Designing a minibinder against a CopG ribbon-helix-helix protein

The target is a ribbon-helix-helix protein of the CopG domain family, from the TACK group.

Target sequence: MILVIRGVDNKKLREFKAEAKRRGLSLSQALEEAIELWLKKVEADENNAAYEREKNRLKEYYGKYAVFAYGKLLGVYETLEDVTETLKKLSQRPRHSIVVRIGIDDAARAEMEWWGGSLSKSKL

Starting binder: EEEEEEEEEFEFFLDFVEFFAEEFGATSVIIERYPDGFFAVLRVDPNGRRYYFFFYYDPKKPRLEIWFEER

Every structure and binding effect described here comes from computation, not from measurement.

The first variant is E5D+R63K. On the binder's helix, Glu5 lies near the like charge of target Asp105, while on its fourth strand Arg63 hydrogen-bonds to target Asn48 and rests against Ile98. Predicted binding is probably indistinguishable from that of the starting design, which remains the current lead. The binder shifts and Asp5 has no lasting contact, but Lys63 keeps both of arginine's partners, suggesting that another long, basic side chain can serve.

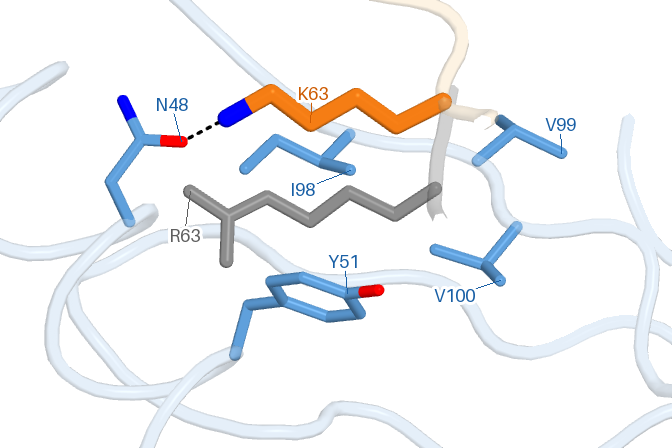
R63K beside target Asn48, Tyr51, Ile98, Val99 and Val100, with the old side chain gray, the new one orange and target residues blue. Here and below, any dashes link polar atoms that lie close in one sampled model; the text follows the consensus of the predictions, so the two can differ.

Next comes E6R+E11P+F16D, all in the helix. Only Phe16 touches the target, lying against Leu80, Val83, Thr84 and Val99. With these mutations, the modelled interaction is undermined. The binder moves, and Asp16 retains only Leu80. A carboxylate probably suits this greasy patch poorly, and proline may also disturb the helix.

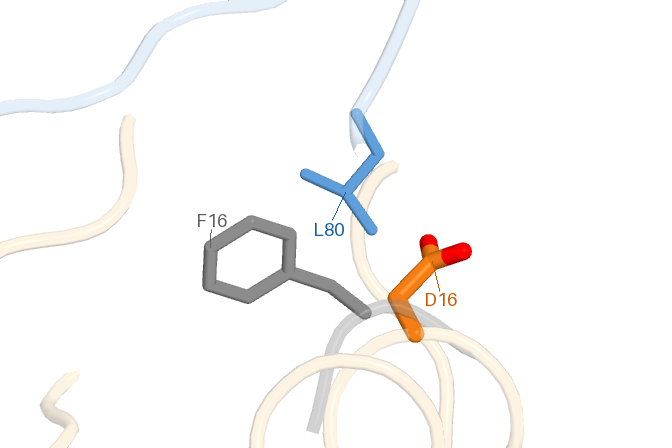
F16D near target Leu80, with the old binder laid onto the new pose.

Let's talk about D15E+E23F+F68L. Binder Asp15 grazes target Leu80, Glu23 meets Thr84, Glu85 and Lys88, and Phe68 leans on Arg93 while pairing its backbone with Arg95. The combination badly hurts predicted binding. No reliable placement emerges, so there are no new contacts to read and no single mutation to blame.

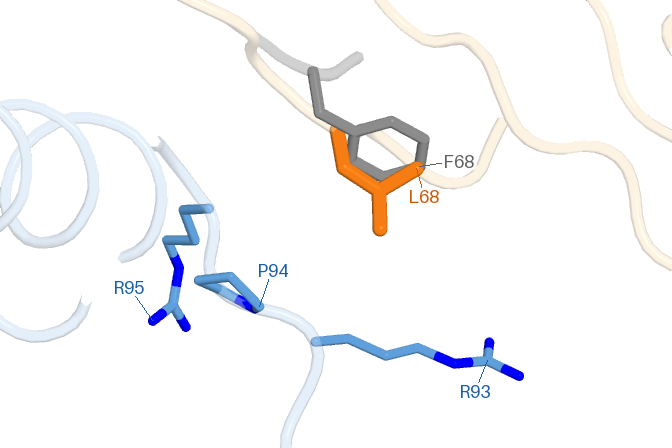
F68L with target Arg93, Pro94 and Arg95.

L64V+E65N+F68L alters the fourth strand. Besides Phe68, it replaces Leu64, which meets target Val99 through backbone and side chain, and Glu65, which hydrogen-bonds to target His96. In the prediction it greatly underperforms the current lead, again without a dependable pose. Both variants carrying F68L lose a flat ring beside target Arg93, a plausible but unisolated cause.

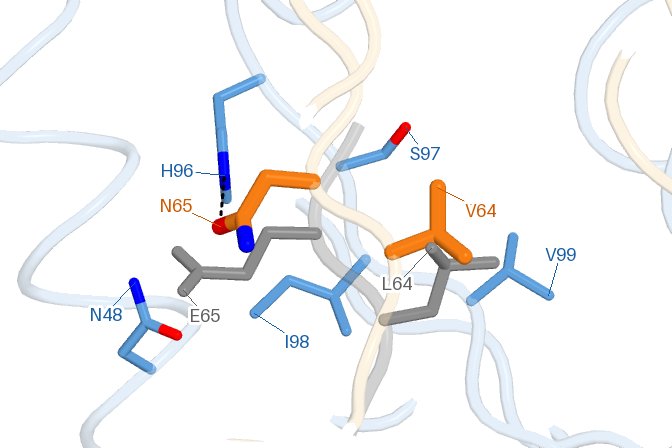
E65N and L64V with target Asn48, His96, Ser97, Ile98 and Val99.

In E6Q+E9H, binder Glu6 starts with no stable contact and Glu9 only brushes target Arg101. Modelled binding is probably no different from the current lead's. The binder shifts and His9 skims target Ile104, so these positions seem peripheral.

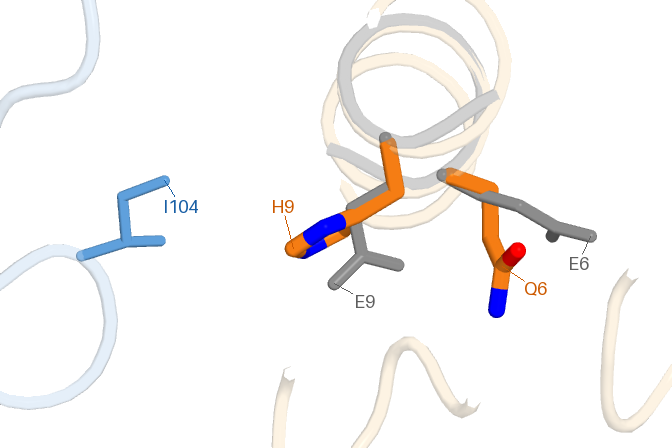
E9H and E6Q near target Ile104, with the old binder laid onto the new pose.

E5N+I31V removes the binder's Glu5 charge near target Asp105 and trims Ile31, a first-strand residue away from the interface. The computed interaction is essentially undisturbed. Neither new residue engages the target, and helix contacts are traded elsewhere. The repulsion at position 5 apparently costs little.

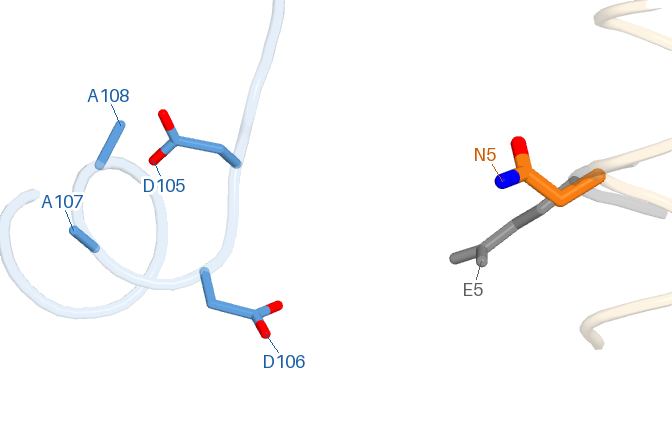
E5N with target Asp105, Asp106, Ala107 and Ala108.

Consider F10W+R63L+I66Y. Binder Phe10 makes no regular contact, Arg63 bonds to target Asn48, and Ile66 pairs its backbone with target Ser97. This set severely hurts predicted binding, and no trustworthy pose is found. Leucine cannot supply the side-chain hydrogen bond that arginine and lysine make, though the two bulkier aromatics could also be responsible.

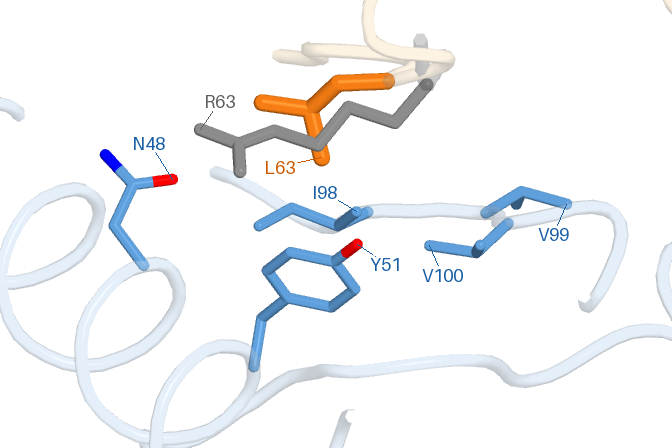
R63L with target Asn48, Tyr51, Ile98, Val99 and Val100, the variant laid onto the earlier design's pose.

E4K+E32K reverses two binder charges, in the helix and first strand, neither in steady contact with the target. The variant is predicted to underperform the current lead. The pose moves, yet neither lysine finds a partner, and the contacts do not explain the decline.

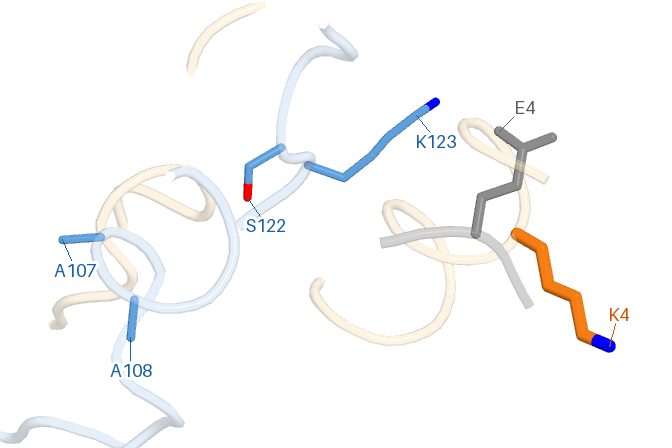
E4K with target Ala107, Ala108, Ser122 and Lys123.

Now take E8R+E65H. Binder Glu8 forms a salt bridge with target Arg101, and Glu65 bonds to target His96. Predicted binding is probably about as tight as before. Arg8 loses the bridge, but binder Glu9 picks it up, while His65 keeps the His96 bond and also reaches Ile98. Neighboring acids seem able to cover for each other.

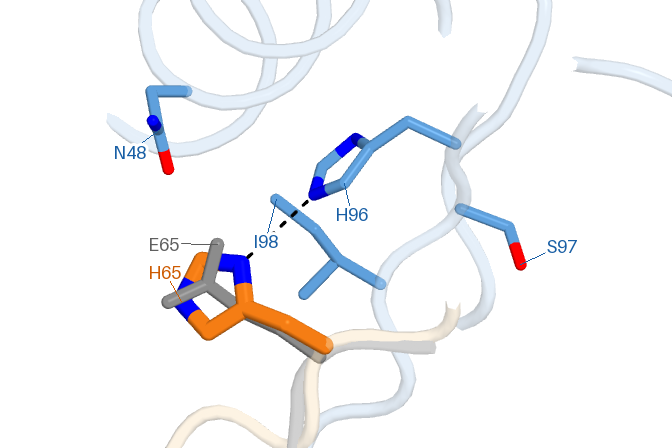
E65H with target Asn48, His96, Ser97 and Ile98.

P46E+E65D+F68Y changes binder Pro46, a second-strand residue with no settled contact, along with Glu65 at target His96 and Phe68 at target Arg93. Together these reinforce the modelled interaction, and the variant becomes the current lead. Glu46 has no stable partner, Asp65 preserves the His96 bond, and Tyr68 now lies against Arg95 as well as Arg93. A ring with a polar tip plausibly suits this arginine-rich loop, although the mutations share the credit.

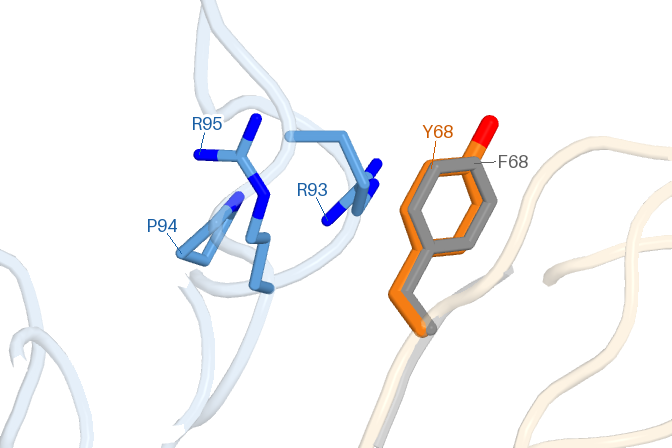
F68Y with target Arg93, Pro94 and Arg95.

Let's look at F16I+F19Y+E23L, along one helix face. In the current lead, Phe16 touches target Leu80 and Val83, Phe19 touches Glu81, and Glu23 touches Thr84 and Lys88. The set hurts predicted binding. Tyr19 and Leu23 reach additional target residues and Ile16 trades Val83 for Val99, but the binder shifts and its Phe24 leaves Thr84 and Leu87. Local gains may come at the expense of the whole helix's fit.

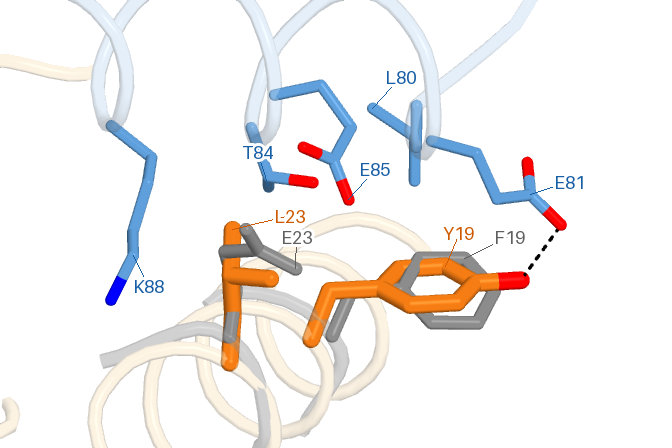
E23L and F19Y with target Leu80, Glu81, Thr84, Glu85 and Lys88, the old binder laid onto the new pose.

E23A+R63I+I66T replaces binder Glu23 at target Thr84 and Lys88, Arg63 at Asn48, Tyr51 and Ile98, and Ile66 at Ser97. It falls far short of the current lead in the prediction. The binder moves, and none of the new residues holds a contact. Even the backbone pairing at 66 disappears, suggesting that the strand has lost its seat.

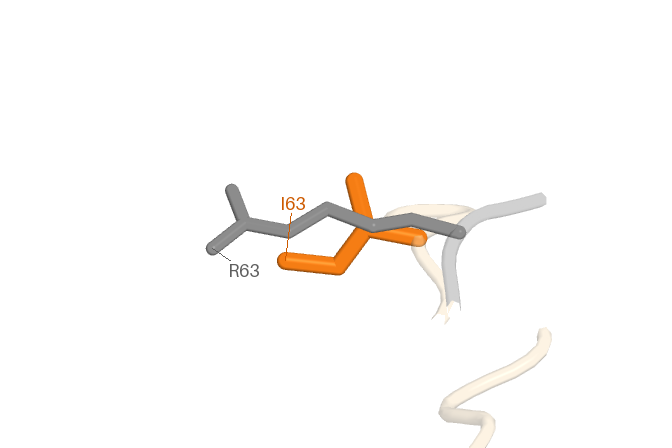
R63I, with the old binder laid onto the new pose.

F12S+F19M+R63I again replaces binder Arg63, together with Phe19 at target Glu81 and Phe12, which covers target Tyr65, Leu80 and Arg101. Predicted binding is probably much looser. Met19 touches Leu80 and Glu81, but Ser12 hardly reaches Leu80. Ile63 keeps the packing against target Tyr51 and Ile98 without the Asn48 bond. Losing that bond and the nonpolar bulk at 12 may both matter.

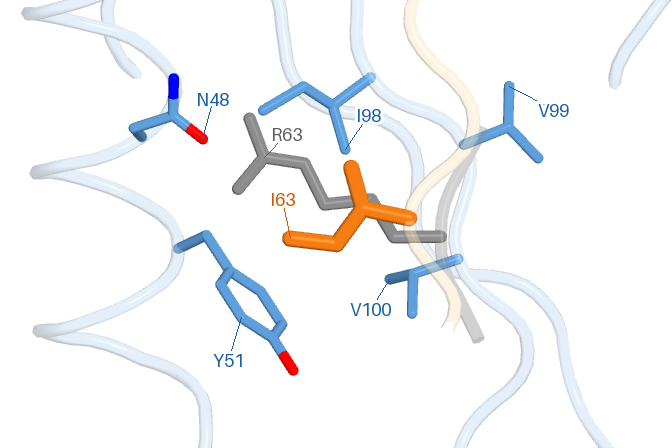
R63I with target Asn48, Tyr51, Ile98, Val99 and Val100.

F19T+Y51V shrinks two binder aromatics: Phe19, against target Glu81, and the binder's own Tyr51, on the third strand with no persistent contact. The computed interaction is reinforced, making this the current lead. Thr19 meets target Leu80, Glu81 and Thr84, Val51 grazes Arg93, and binder Phe16 regains Thr84 and Val99. A small residue at 19 may let the helix settle better, but its effect is not separated from Y51V.

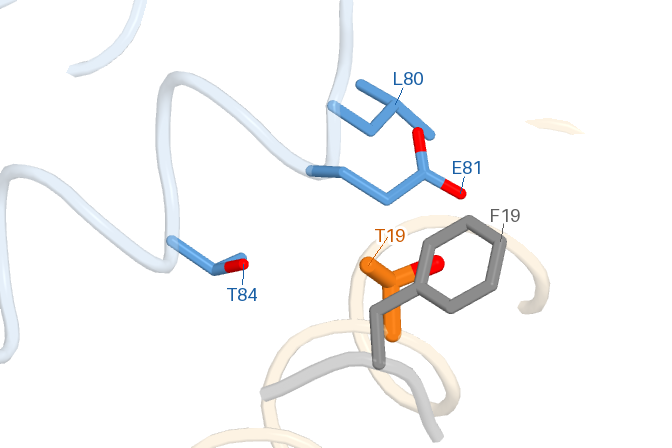
F19T with target Leu80, Glu81 and Thr84.

Turn to Y57S+R63Q. Binder Tyr57, on the third strand, only brushes target Arg101, while Arg63 holds Asn48, Tyr51 and Ile98. The pair greatly hurts predicted binding. The binder relocates, with Ser57 bonding to target Lys121 and Gln63 touching Ser118, and binder Leu64 loses its packing on Val99. Polarity alone may not be enough at 63, though Tyr57 is also gone.

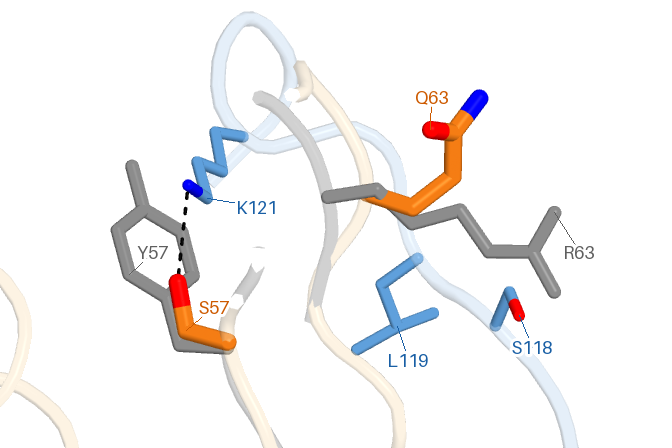
R63Q and Y57S with target Ser118, Leu119 and Lys121, the old binder laid onto the new pose.

Y57L+I66V replaces the same binder tyrosine and shortens Ile66, the backbone partner of target Ser97. It is predicted to underperform the current lead by a wide margin. The pose changes, and neither new residue keeps a target contact. Since neither original side chain packs much against the target, they may instead support the binder's own sheet.

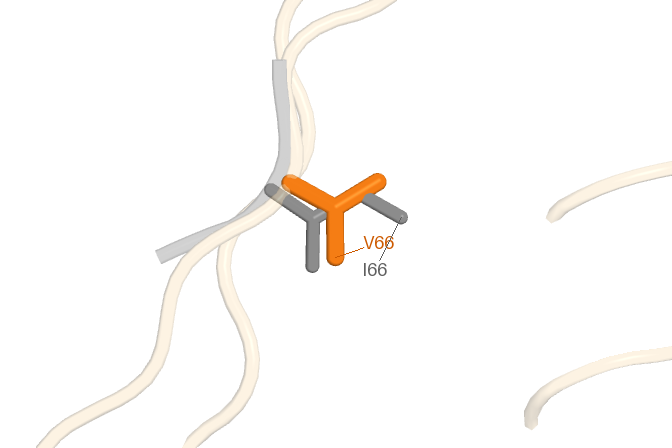
I66V, with the old binder laid onto the new pose.

In F12L+W67Y, binder Phe12 starts against target Tyr65, Leu80 and Arg101, and Trp67 against His96. Predicted binding is probably tighter, and the variant becomes the current lead. Leu12 touches only Arg101, but binder Phe16 takes over target Tyr65, and Tyr67 reaches Ala44 as well as His96. Somewhat smaller side chains may ease the fit while keeping nonpolar bulk, which serine at 12 lacks. Either mutation could carry the gain.

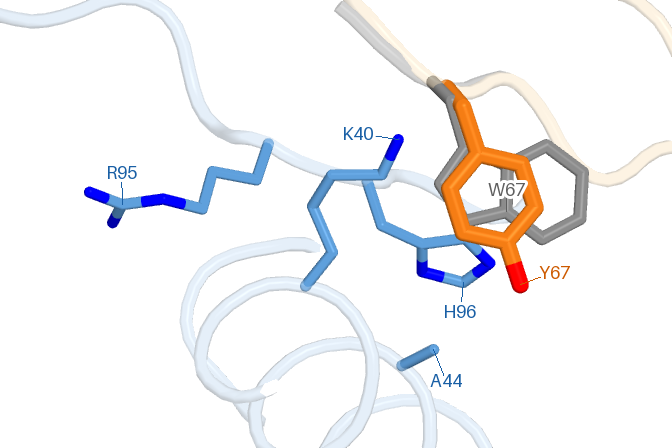
W67Y with target Lys40, Ala44, Arg95 and His96.

F24M+Y68V removes two binder rings. Phe24 rests on target Thr84 and Lys88, while Tyr68 now spans Arg93 through Ser97 and hydrogen-bonds to Ser97. The modelled interaction is severely undermined. Met24 retains only Lys88, and Val68 keeps just Arg93 and the backbone bond to Arg95. As with leucine, the result suggests that position 68 needs a ring, although F24M may contribute.

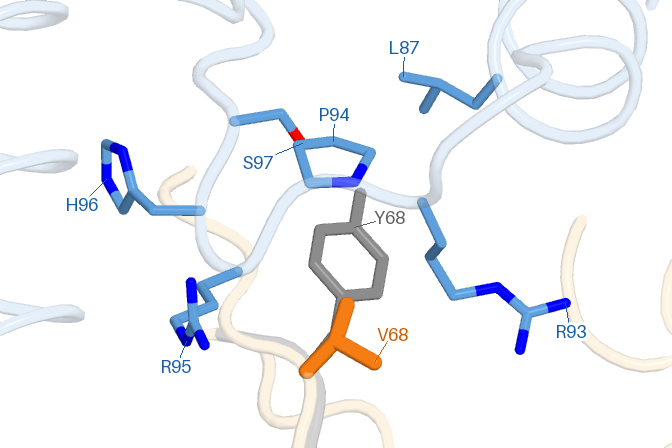
Y68V with target Leu87, Arg93, Pro94, Arg95, His96 and Ser97.

The best design overall carries F12L+F19T+P46E+Y51V+E65D+W67Y+F68Y. It has a confidently modelled interface and is predicted to bind far better than the starting design.

Final binder: EEEEEEEEEFELFLDFVETFAEEFGATSVIIERYPDGFFAVLRVDENGRRVYFFFYYDPKKPRLDIYYEER

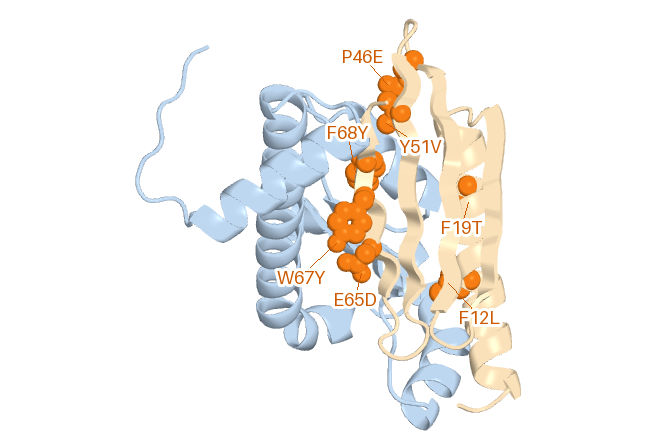
The final complex, with the target pale blue, the binder pale orange and side chains that differ from the start as orange spheres.

The predictions favor a binder that pairs a strand with target Arg95, Ser97 and Val99 through the backbones of its residues 68, 66 and 64. Along that strand, they favor a long, basic side chain at 63 for target Asn48, a hydrogen-bonding residue such as aspartate at 65 for His96, isoleucine at 66, and tyrosines at 67 and 68. In the final model, binder Glu46 and Glu69 add salt bridges to target Arg93 and Lys40.

Against the target surface from Leu80 to Lys88, the favored helix has phenylalanines at 16, 20 and 24, a small threonine at 19 and glutamate at 23 for Lys88, with leucine at 12 beside target Arg101. The predictions argue against uncharged residues at 63, aliphatic ones at 68, aspartate at 16, serine at 12, and replacing binder Tyr57 or Ile66. Because every variant combines mutations, these preferences are inferences rather than isolated effects.